# Antibody mutations against a bacterial DUF5615 domain-containing protein

Target sequence: MKVLLDESLPRRLKDALEGHDVSTVRDEDWDGKKNGELLELASGRFDVFVTPDQGFEHQQNLRRIDMGVIVLIAKTNRLVDYLPLVSRLLDALASRAAWPDHPRLRLTGRCT

Starting antibody Fv, numbered sequentially along VH and along VL: VH: QVQLKESGPGLVQPSQTLSLTCTVSGFSLTHYWINWVRQATGRGLEWMGGVFNGDLTGYNSALKSRLTITRDTSKSQVFLKMHSLQSEDTATYYCAREDLVDEGSKFGLDAWGQGTTVTVSS VL: DIQMTQSPASLSASLGETVTIECRASEDINNYLAWYQQKPGKSPQLLIYNADNLETGVPSRFSGSGSGTQYSLKINSLQSEDVASYFCQHVNLLSSTFGGGTKLELK

This is the structural model for those sequences.
Amino acid sequence: MKVLLDESLPRRLKDALEGHDVSTVRDEDWDGKKNGELLELASGRFDVFVTPDQGFEHQQNLRRIDMGVIVLIAKTNRLVDYLPLVSRLLDALASRAAWPDHPRLRLTGRCT
Amino acid sequence: QVQLKESGPGLVQPSQTLSLTCTVSGFSLTHYWINWVRQATGRGLEWMGGVFNGDLTGYNSALKSRLTITRDTSKSQVFLKMHSLQSEDTATYYCAREDLVDEGSKFGLDAWGQGTTVTVSS
Amino acid sequence: DIQMTQSPASLSASLGETVTIECRASEDINNYLAWYQQKPGKSPQLLIYNADNLETGVPSRFSGSGSGTQYSLKINSLQSEDVASYFCQHVNLLSSTFGGGTKLELK
């Protein structure tokens, strides 16, 4: 699956997503793009966009794009707080068609 | 003071399952990637796999079909289970850690256990 | 999986000499490389992380260099306590590979 990671996510997070073709917004030279512009650029090129930006949960044009969105919420923006979500993220990527709300999904980290 | 200590059986029979425990002290498992590395006598180091918080795991592809690494953070322990042992699995087994606090900016295993020797009798 | 080729497999040198150990990756590993020293009967110890950074307490006569697929460990002014095996490692979260090792001996 082709996965696009938001520029605000730790870059090493892509190293934990084995079995997928992962790029960051920065790898694509799309850093600084607004949400609507980013979605249009990524649509048709990526299968899933992963972002901590909860603004994407309210994006009305998601129904019109051929791309899923995962909102990934960790305790902080540090790698060590995102890594516990990776197994859930990988499960979601493997079962995209079963997502509870097409075309978006929310994953929230917690302290254990 | 940071410590890792491996424990388990010293002698096992072929086809049996190996179970090893790595007990850590002086640090919390929550921010560290814990690895298993083995070394046959007079041979090189072989990375076996590792585990992090949230059940994130990685395995050496040659061992993946028979290897499971798990952890229990409340006991400060990491476990290795490997089935279908053969004589080639005779080695010293180490656990070692990688610090991921600063986004894993330090790529390396900065603390090692003393190792435990496992002999698979023929 | 990434392959790590380490050379030479063994090396003899005199006290005070400068030695170089090489490590080559099958693809670009972006300086995700560590070097370890293992003295006889002991666990490995981290020497160099991120290809060229000395771990705390490591003598400054050790240095790492390289980029892309080619990496080196250099020992200036060899000391008797430097008799050991040396290993490179490609360090990645979900996959890792050690080089075959270099056994360093005194002449």

All structures and binding effects described here are predicted by computation; none is measured.

## VL p.Tyr32Asp

Q: What does replacing an aromatic ring with an acid do in CDR-L1?

A: It is expected to help. VL Tyr32 only grazes target Arg12 and Asp15, whereas the aspartate forms a salt bridge with target Arg11, which probably outweighs having the like-charged Asp15 nearby. VL Val91 gains a backbone hydrogen bond to target Arg12, and VL Leu93 and Leu94 settle against target Asp15. This variant becomes the reference, the design on which further mutations are built.

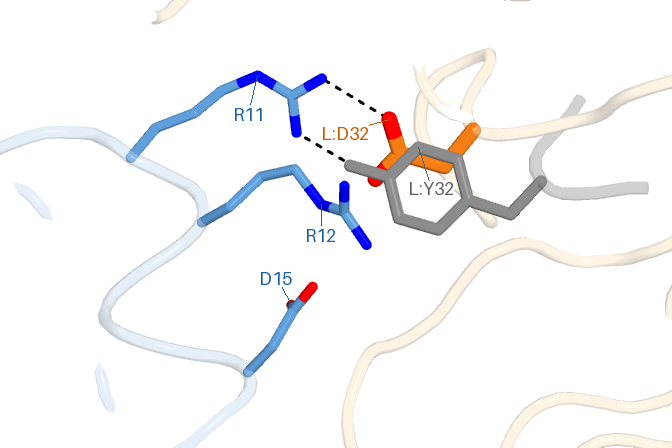
VL p.Tyr32Asp, with the old side chain in gray, the new one in orange, and target Arg11, Arg12 and Asp15 in blue. The close-ups each come from a single predicted structure, whose polar contacts are dashed; the discussion ignores those that don't recur across predictions.

## VH p.Thr30Gly + VL p.Asp32Glu + VL p.Val91Glu

Q: How do two light-chain glutamates fare alongside a glycine in CDR-H1?

A: The variant scores below the reference. VL Glu32 keeps the bridge to target Arg11, and VL Glu91 bridges to target Arg12, where valine offers a backbone hydrogen bond. VH Gly30 loses threonine's light touch on target Val80. The contacts do not clearly explain the decline, but an extra salt bridge evidently guarantees nothing.

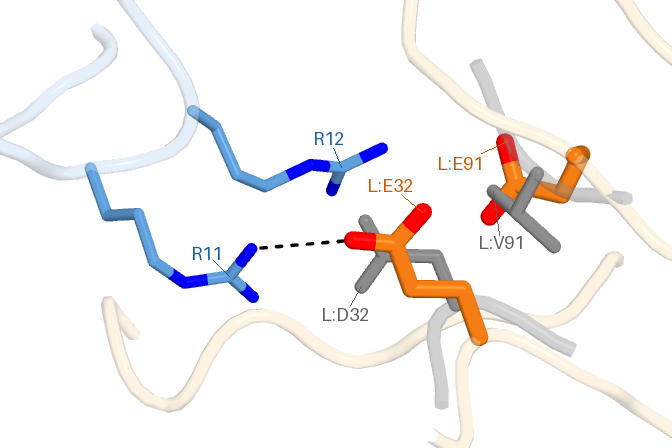
VL p.Asp32Glu + VL p.Val91Glu with target Arg11 and Arg12.

## VH p.Leu56Ile

Q: Does moving a side-chain branch matter in CDR-H2?

A: Yes, it is expected to hurt. Both isomers rest on target Leu83. VH Phe107 gains contact with target Arg11, but VL Val91 loses its bond to target Arg12 and VL Leu94 leaves target Glu18. Branching nearer the backbone may subtly shift the antibody's seating.

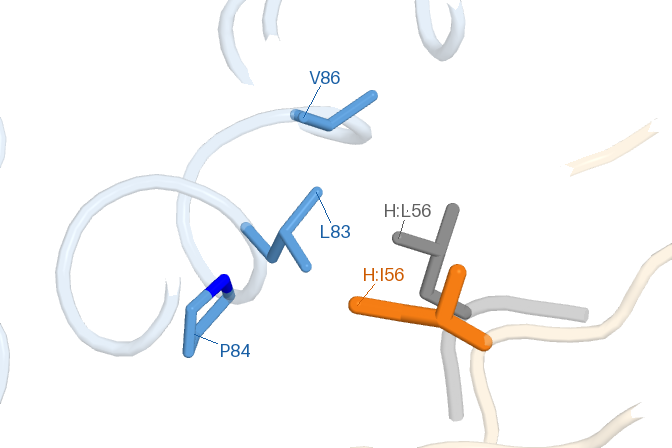
VH p.Leu56Ile with target Leu83, Pro84 and Val86.

## VH p.Glu103Val + VH p.Phe107Trp + VL p.Ser95Gln

Q: What follows from these mutations in CDR-H3 and CDR-L3?

A: Together they score below the reference. VH Glu103 lies against target Pro10 and hydrogen-bonds to the Arg11 backbone; valine cannot make that bond and leans on target Arg78 instead. Either ring at VH 107 contacts target Arg12, and neither residue at VL 95 has a lasting contact. The lost bond is a plausible but unisolated cause.

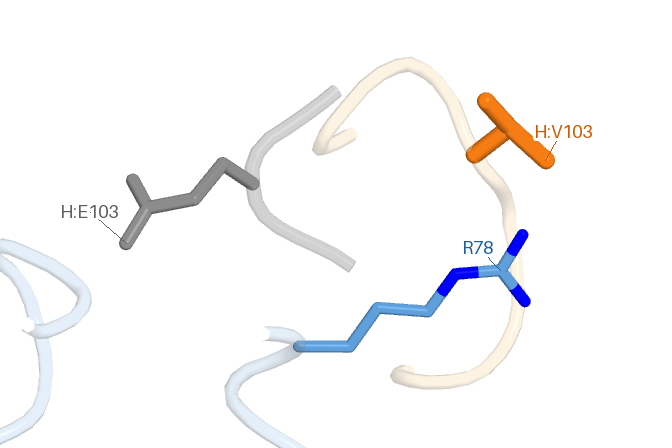
VH p.Glu103Val with target Arg78, the old binder superimposed on the new pose.

## VH p.His31Tyr

Q: What does a larger ring do in CDR-H1?

A: The variant scores about level with the reference, which stays. Tyrosine covers target Val80 much as histidine does. The bond from VL Val91 to target Arg12 disappears here too, so its loss alone probably does not explain the isoleucine result.

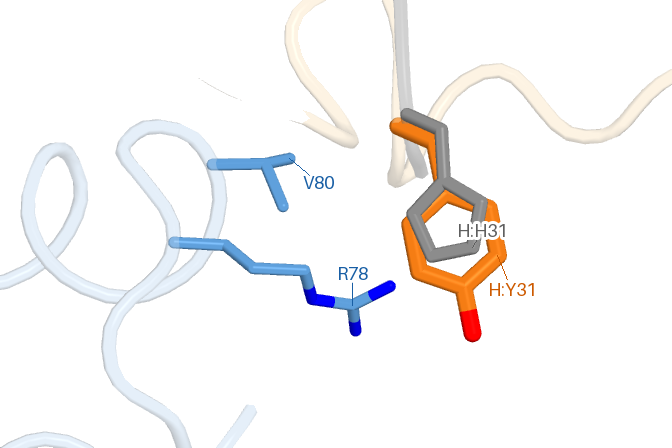
VH p.His31Tyr with target Arg78 and Val80.

## VH p.His31Met + VH p.Asp102Gln + VL p.Leu93His

Q: How does this combination across CDR-H1, CDR-H3 and CDR-L3 compare?

A: It is expected to hurt, and the pose changes. VH Met31 gives up target Val80 and only brushes Ser87, while VH Gln102 loses a faint contact with target Arg78. VL 93 moves from target Asp15 and Leu83 to Val80 and Leu83. With the whole antibody repositioned, no single mutation can be blamed.

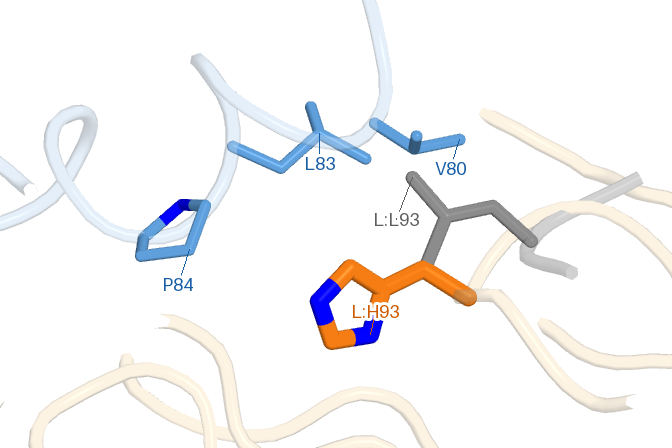
VL p.Leu93His with target Val80, Leu83 and Pro84, the old binder superimposed on the new pose.

## VH p.Leu56Phe + VL p.Asp32Lys + VL p.Val91Tyr

Q: What happens with two added rings and a charge reversal?

A: The variant scores far below the reference and cannot be placed reliably on the target. Lysine at VL 32 would face target Arg11 with a like charge. The rings might also crowd target Leu83, where VH Leu56 rests, and target Arg12, which VL Val91 engages.

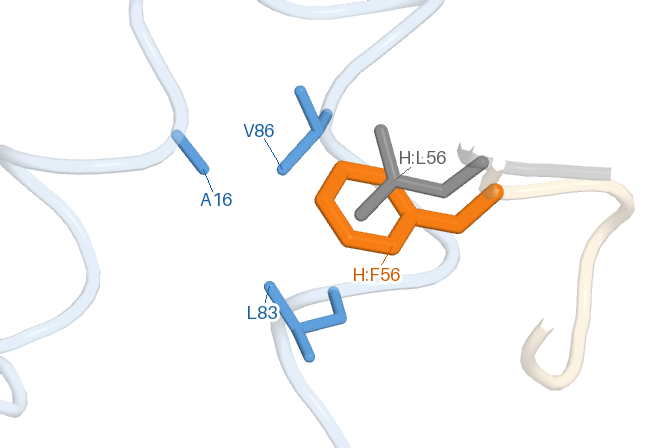
VH p.Leu56Phe with target Ala16, Leu83 and Val86.

## VH p.Leu56Arg + VH p.Glu103Met + VL p.Val91Ile

Q: What comes of adding a base, removing an acid and enlarging a valine?

A: The set is expected to hurt greatly, and no dependable pose emerges. Arginine would bring charge to hydrophobic target Leu83, and methionine lacks the carboxylate that suits the target Arg11 backbone. VL Ile91 could in principle keep valine's backbone bond to target Arg12. Their separate effects are unknown.

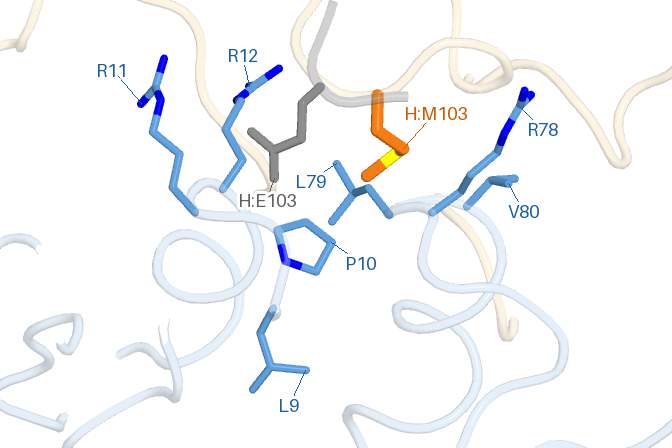
VH p.Glu103Met overlaid on the earlier design's pose, near target Pro10, Arg11, Arg12 and Arg78.

## VL p.Asp32Thr

Q: Can a small neutral side chain stand in for this CDR-L1 aspartate?

A: No, it scores far below the reference, leaving the pose uncertain. Threonine removes any repulsion from target Asp15 but cannot form the salt bridge to Arg11. Since this is the only mutation, it strongly suggests that the charge helps anchor the modelled complex.

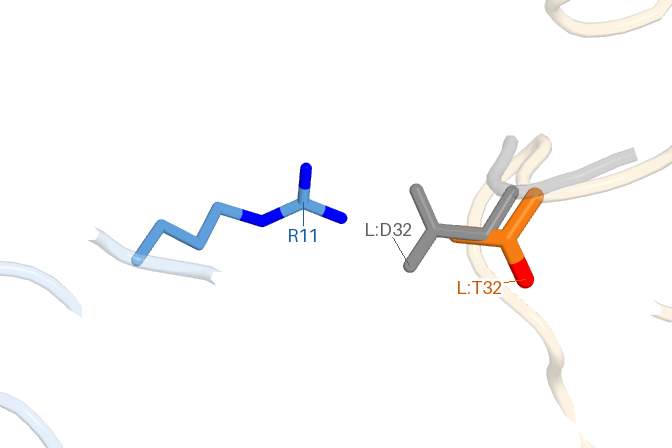
VL p.Asp32Thr with target Arg11.

## VH p.Asp102Glu + VL p.Asp32Ser + VL p.Leu94Val

Q: How do a longer CDR-H3 acid and two smaller light-chain residues fare?

A: A large drop is expected, with no trustworthy pose. Serine, like threonine, forfeits the bridge to target Arg11, which may suffice to explain it. Valine also has less reach than VL Leu94, which spans target Asp15, Ala16 and Glu18. VH Asp102 has only a marginal contact to lose, with target Arg78.

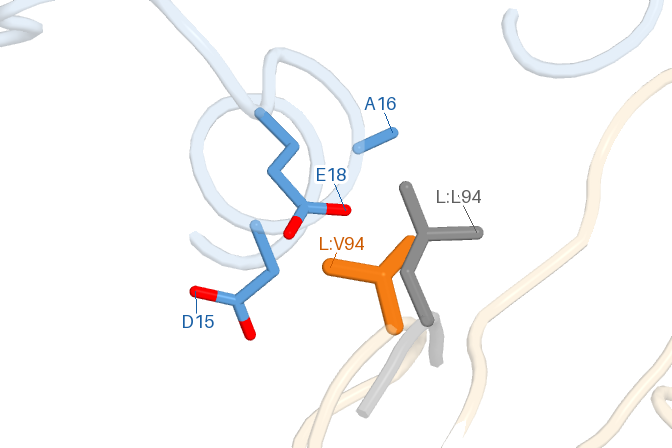
VL p.Leu94Val with target Asp15, Ala16 and Glu18.

## VH p.Phe52His + VL p.Asp32Ser + VL p.Leu93Asp

Q: What if that serine comes with polar residues in CDR-H2 and CDR-L3?

A: This variant also scores far below the reference and finds no convincing placement. Besides losing the VL 32 acid, it makes the ring over target Val80 and Leu83 more polar, and puts an acid where VL Leu93 meets target Asp15 and Leu83. Each could be unfavorable, but serine confounds the comparison.

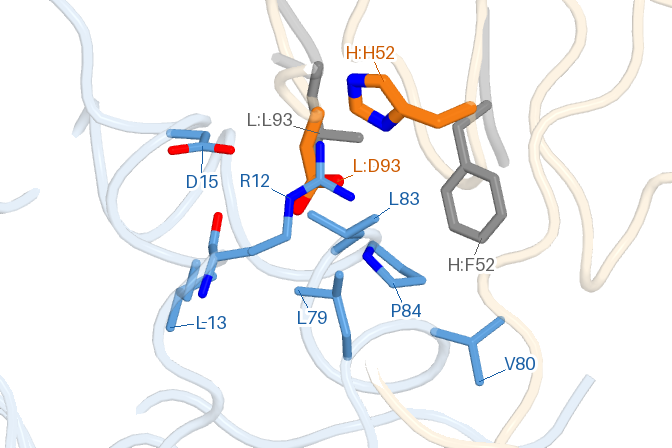
VL p.Leu93Asp + VH p.Phe52His overlaid on the earlier design's pose, near target Asp15, Val80 and Leu83.

## VH p.Thr57Ile + VH p.Val101Thr + VL p.Asn30Asp

Q: What do two heavy-chain polarity swaps and another CDR-L1 acid achieve?

A: They are expected to help, and the variant becomes the reference. VL Asn30 hardly reaches target Arg11; aspartate adds a backbone hydrogen bond to it and salt bridges to both Arg11 and Lys14, despite nearby target Asp27. VH 57 makes no lasting contact either way, and VH Thr101 loosens valine's contact with target Arg78.

Elsewhere, VH Leu100 gains target Leu83 and VH Glu103 gains target Arg78, while VL Leu94 slips off target Asp15. The new charge pairing is the likeliest contributor, though it is not tested alone.

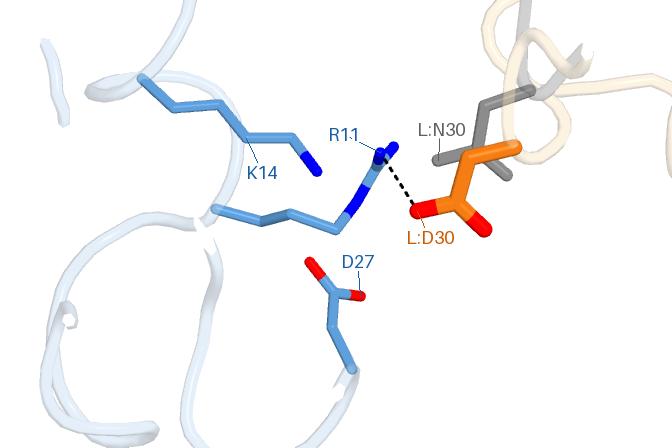
VL p.Asn30Asp with target Arg11, Lys14 and Asp27.

## VH p.Glu98Asp

Q: Does the length of this CDR-H3 acid matter?

A: Little change is expected, and the reference stays. Both acids form a salt bridge with target Arg12. VH Lys106 gains a backbone hydrogen bond to that arginine while VL Leu93 loses target Leu83, perhaps an even trade.

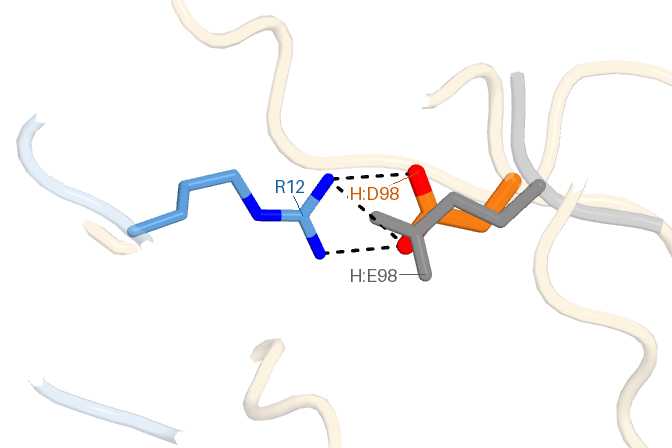
VH p.Glu98Asp with target Arg12.

## VH p.Phe52Trp + VH p.Glu98Asp + VH p.Phe107Thr

Q: How does the same aspartate fare with one ring enlarged and another removed?

A: The variant scores above the reference and replaces it. VH Trp52 spreads a broader hydrophobic face over the same target residues, Val80, Leu83 and Pro84. VH Thr107 keeps target Arg12 but releases Leu79. VH Trp33 now meets target Leu83, and VH Thr101 sits closer against target Val80.

VH Asp98 keeps its bridge, and the trade between VH Lys106 and VL Leu93 recurs. Since aspartate alone is neutral, the gain probably involves one or both of the other mutations.

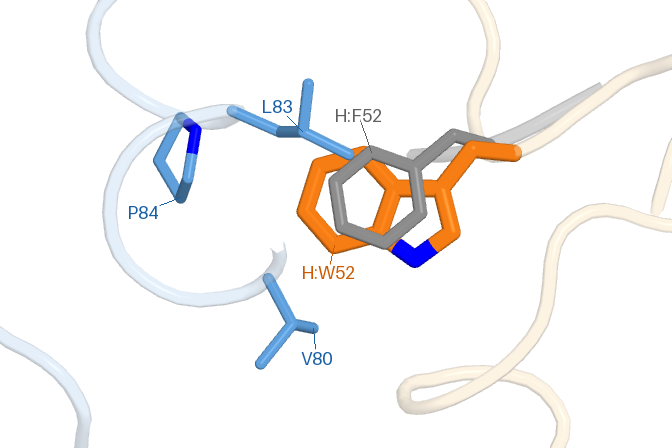
VH p.Phe52Trp with target Val80, Leu83 and Pro84.

## VH p.Thr30Asn + VH p.Asp98Asn + VL p.Asp32Phe

Q: What results from neutralizing two acids while also changing CDR-H1?

A: The combination is expected to hurt badly. VH Asn98 offers target Arg12 only a hydrogen bond, and VL Phe32 lies against target Arg11, Arg12 and Asp15 without pairing charges. VH 30 still just skims target Val80. VH Trp33 and Thr101 lose their contacts with target Leu83 and Val80, and VL Leu93 loses a backbone bond to target Asp15. The ring's contacts apparently cannot replace the lost salt bridges.

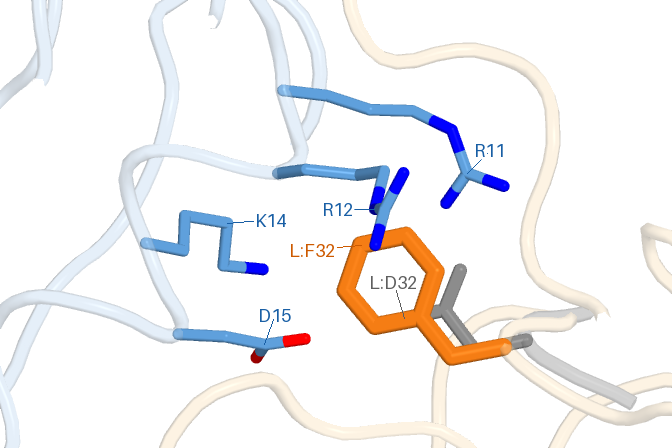
VL p.Asp32Phe with target Arg11, Arg12, Lys14 and Asp15.

## VH p.Lys106Arg

Q: What does exchanging one base for another do in CDR-H3?

A: The two score about the same, so the reference keeps lysine. Both make a backbone hydrogen bond to target Arg12, an interaction that probably depends little on the side chain.

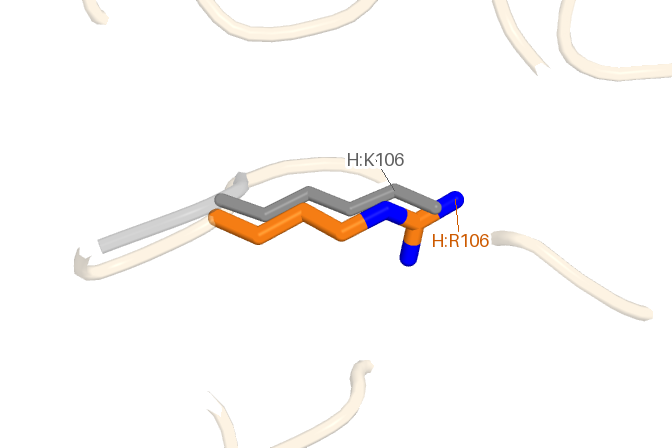
VH p.Lys106Arg, with no target residue near enough to be drawn.

## VH p.His31Tyr + VH p.Asp102Thr + VH p.Lys106Arg

Q: What happens when that arginine is joined by tyrosine and threonine?

A: The variant ties roughly with the reference and is not kept. VH Tyr31 firms up a slight contact with target Val80, VH Thr102 newly grazes target Arg78 and Leu79, and VH Arg106 retains the backbone bond. VH Leu100 gains target Leu79 and VL Leu93 gains target Arg12, but VH Thr101 loses target Val80. These small shifts seem to cancel.

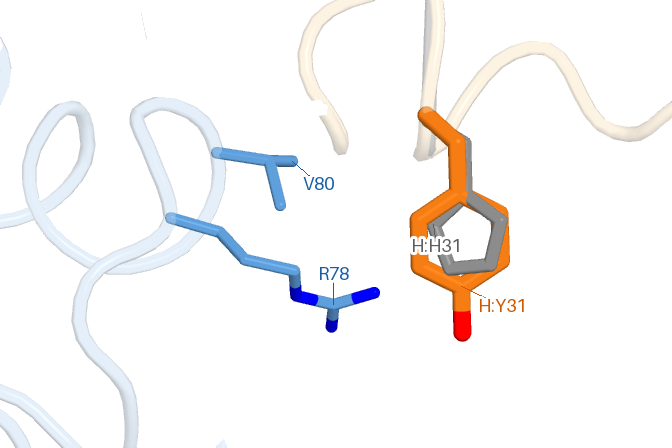
VH p.His31Tyr with target Arg78 and Val80.

## The final design and the target's preferences

The best design carries VH p.Phe52Trp + VH p.Thr57Ile + VH p.Glu98Asp + VH p.Val101Thr + VH p.Phe107Thr + VL p.Asn30Asp + VL p.Tyr32Asp. It scores far above the start, with a moderately confident predicted interface.

Final sequence: VH: QVQLKESGPGLVQPSQTLSLTCTVSGFSLTHYWINWVRQATGRGLEWMGGVWNGDLIGYNSALKSRLTITRDTSKSQVFLKMHSLQSEDTATYYCARDDLTDEGSKTGLDAWGQGTTVTVSS VL: DIQMTQSPASLSASLGETVTIECRASEDIDNDLAWYQQKPGKSPQLLIYNADNLETGVPSRFSGSGSGTQYSLKINSLQSEDVASYFCQHVNLLSSTFGGGTKLELK

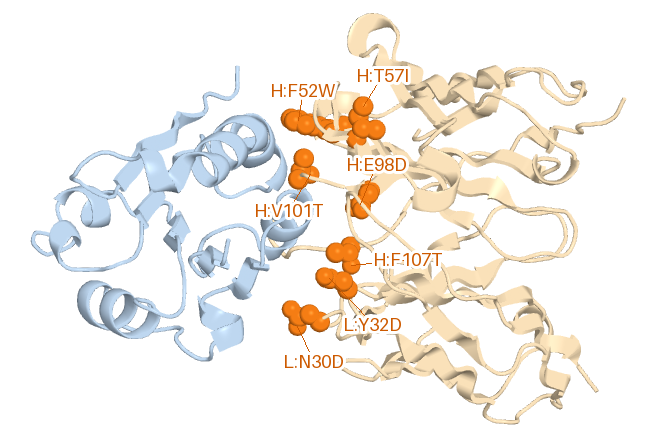
The final complex, with the target in pale blue, the binder in pale orange and side chains that differ from the start as orange spheres.

The predictions favor acids facing the target's helical Arg11, Arg12 and Lys14: aspartate at VL 32, probably another at VL 30, and either aspartate or glutamate at VH 98. On the target's hydrophobic Val80, Leu83, Pro84 and Val86, they favor a large ring at VH 52 and leucine at VH 56, supported by VH Trp33 and Leu100. VL Asn92, Leu93 and Leu94 complete the interface around target Asp15, Ala16 and Glu18, while VH Thr101 and Glu103 rest on target Arg78. Tyrosine at VH 31 and arginine at VH 106 are tolerated without benefit.

The clearest thing to avoid is removing the acid at VL 32, since every variant that does so scores far lower. Even isoleucine is disfavored at VH 56. Replacing VH Glu103 or VL Leu93 also accompanies lower scores, though only in combinations that leave the cause uncertain.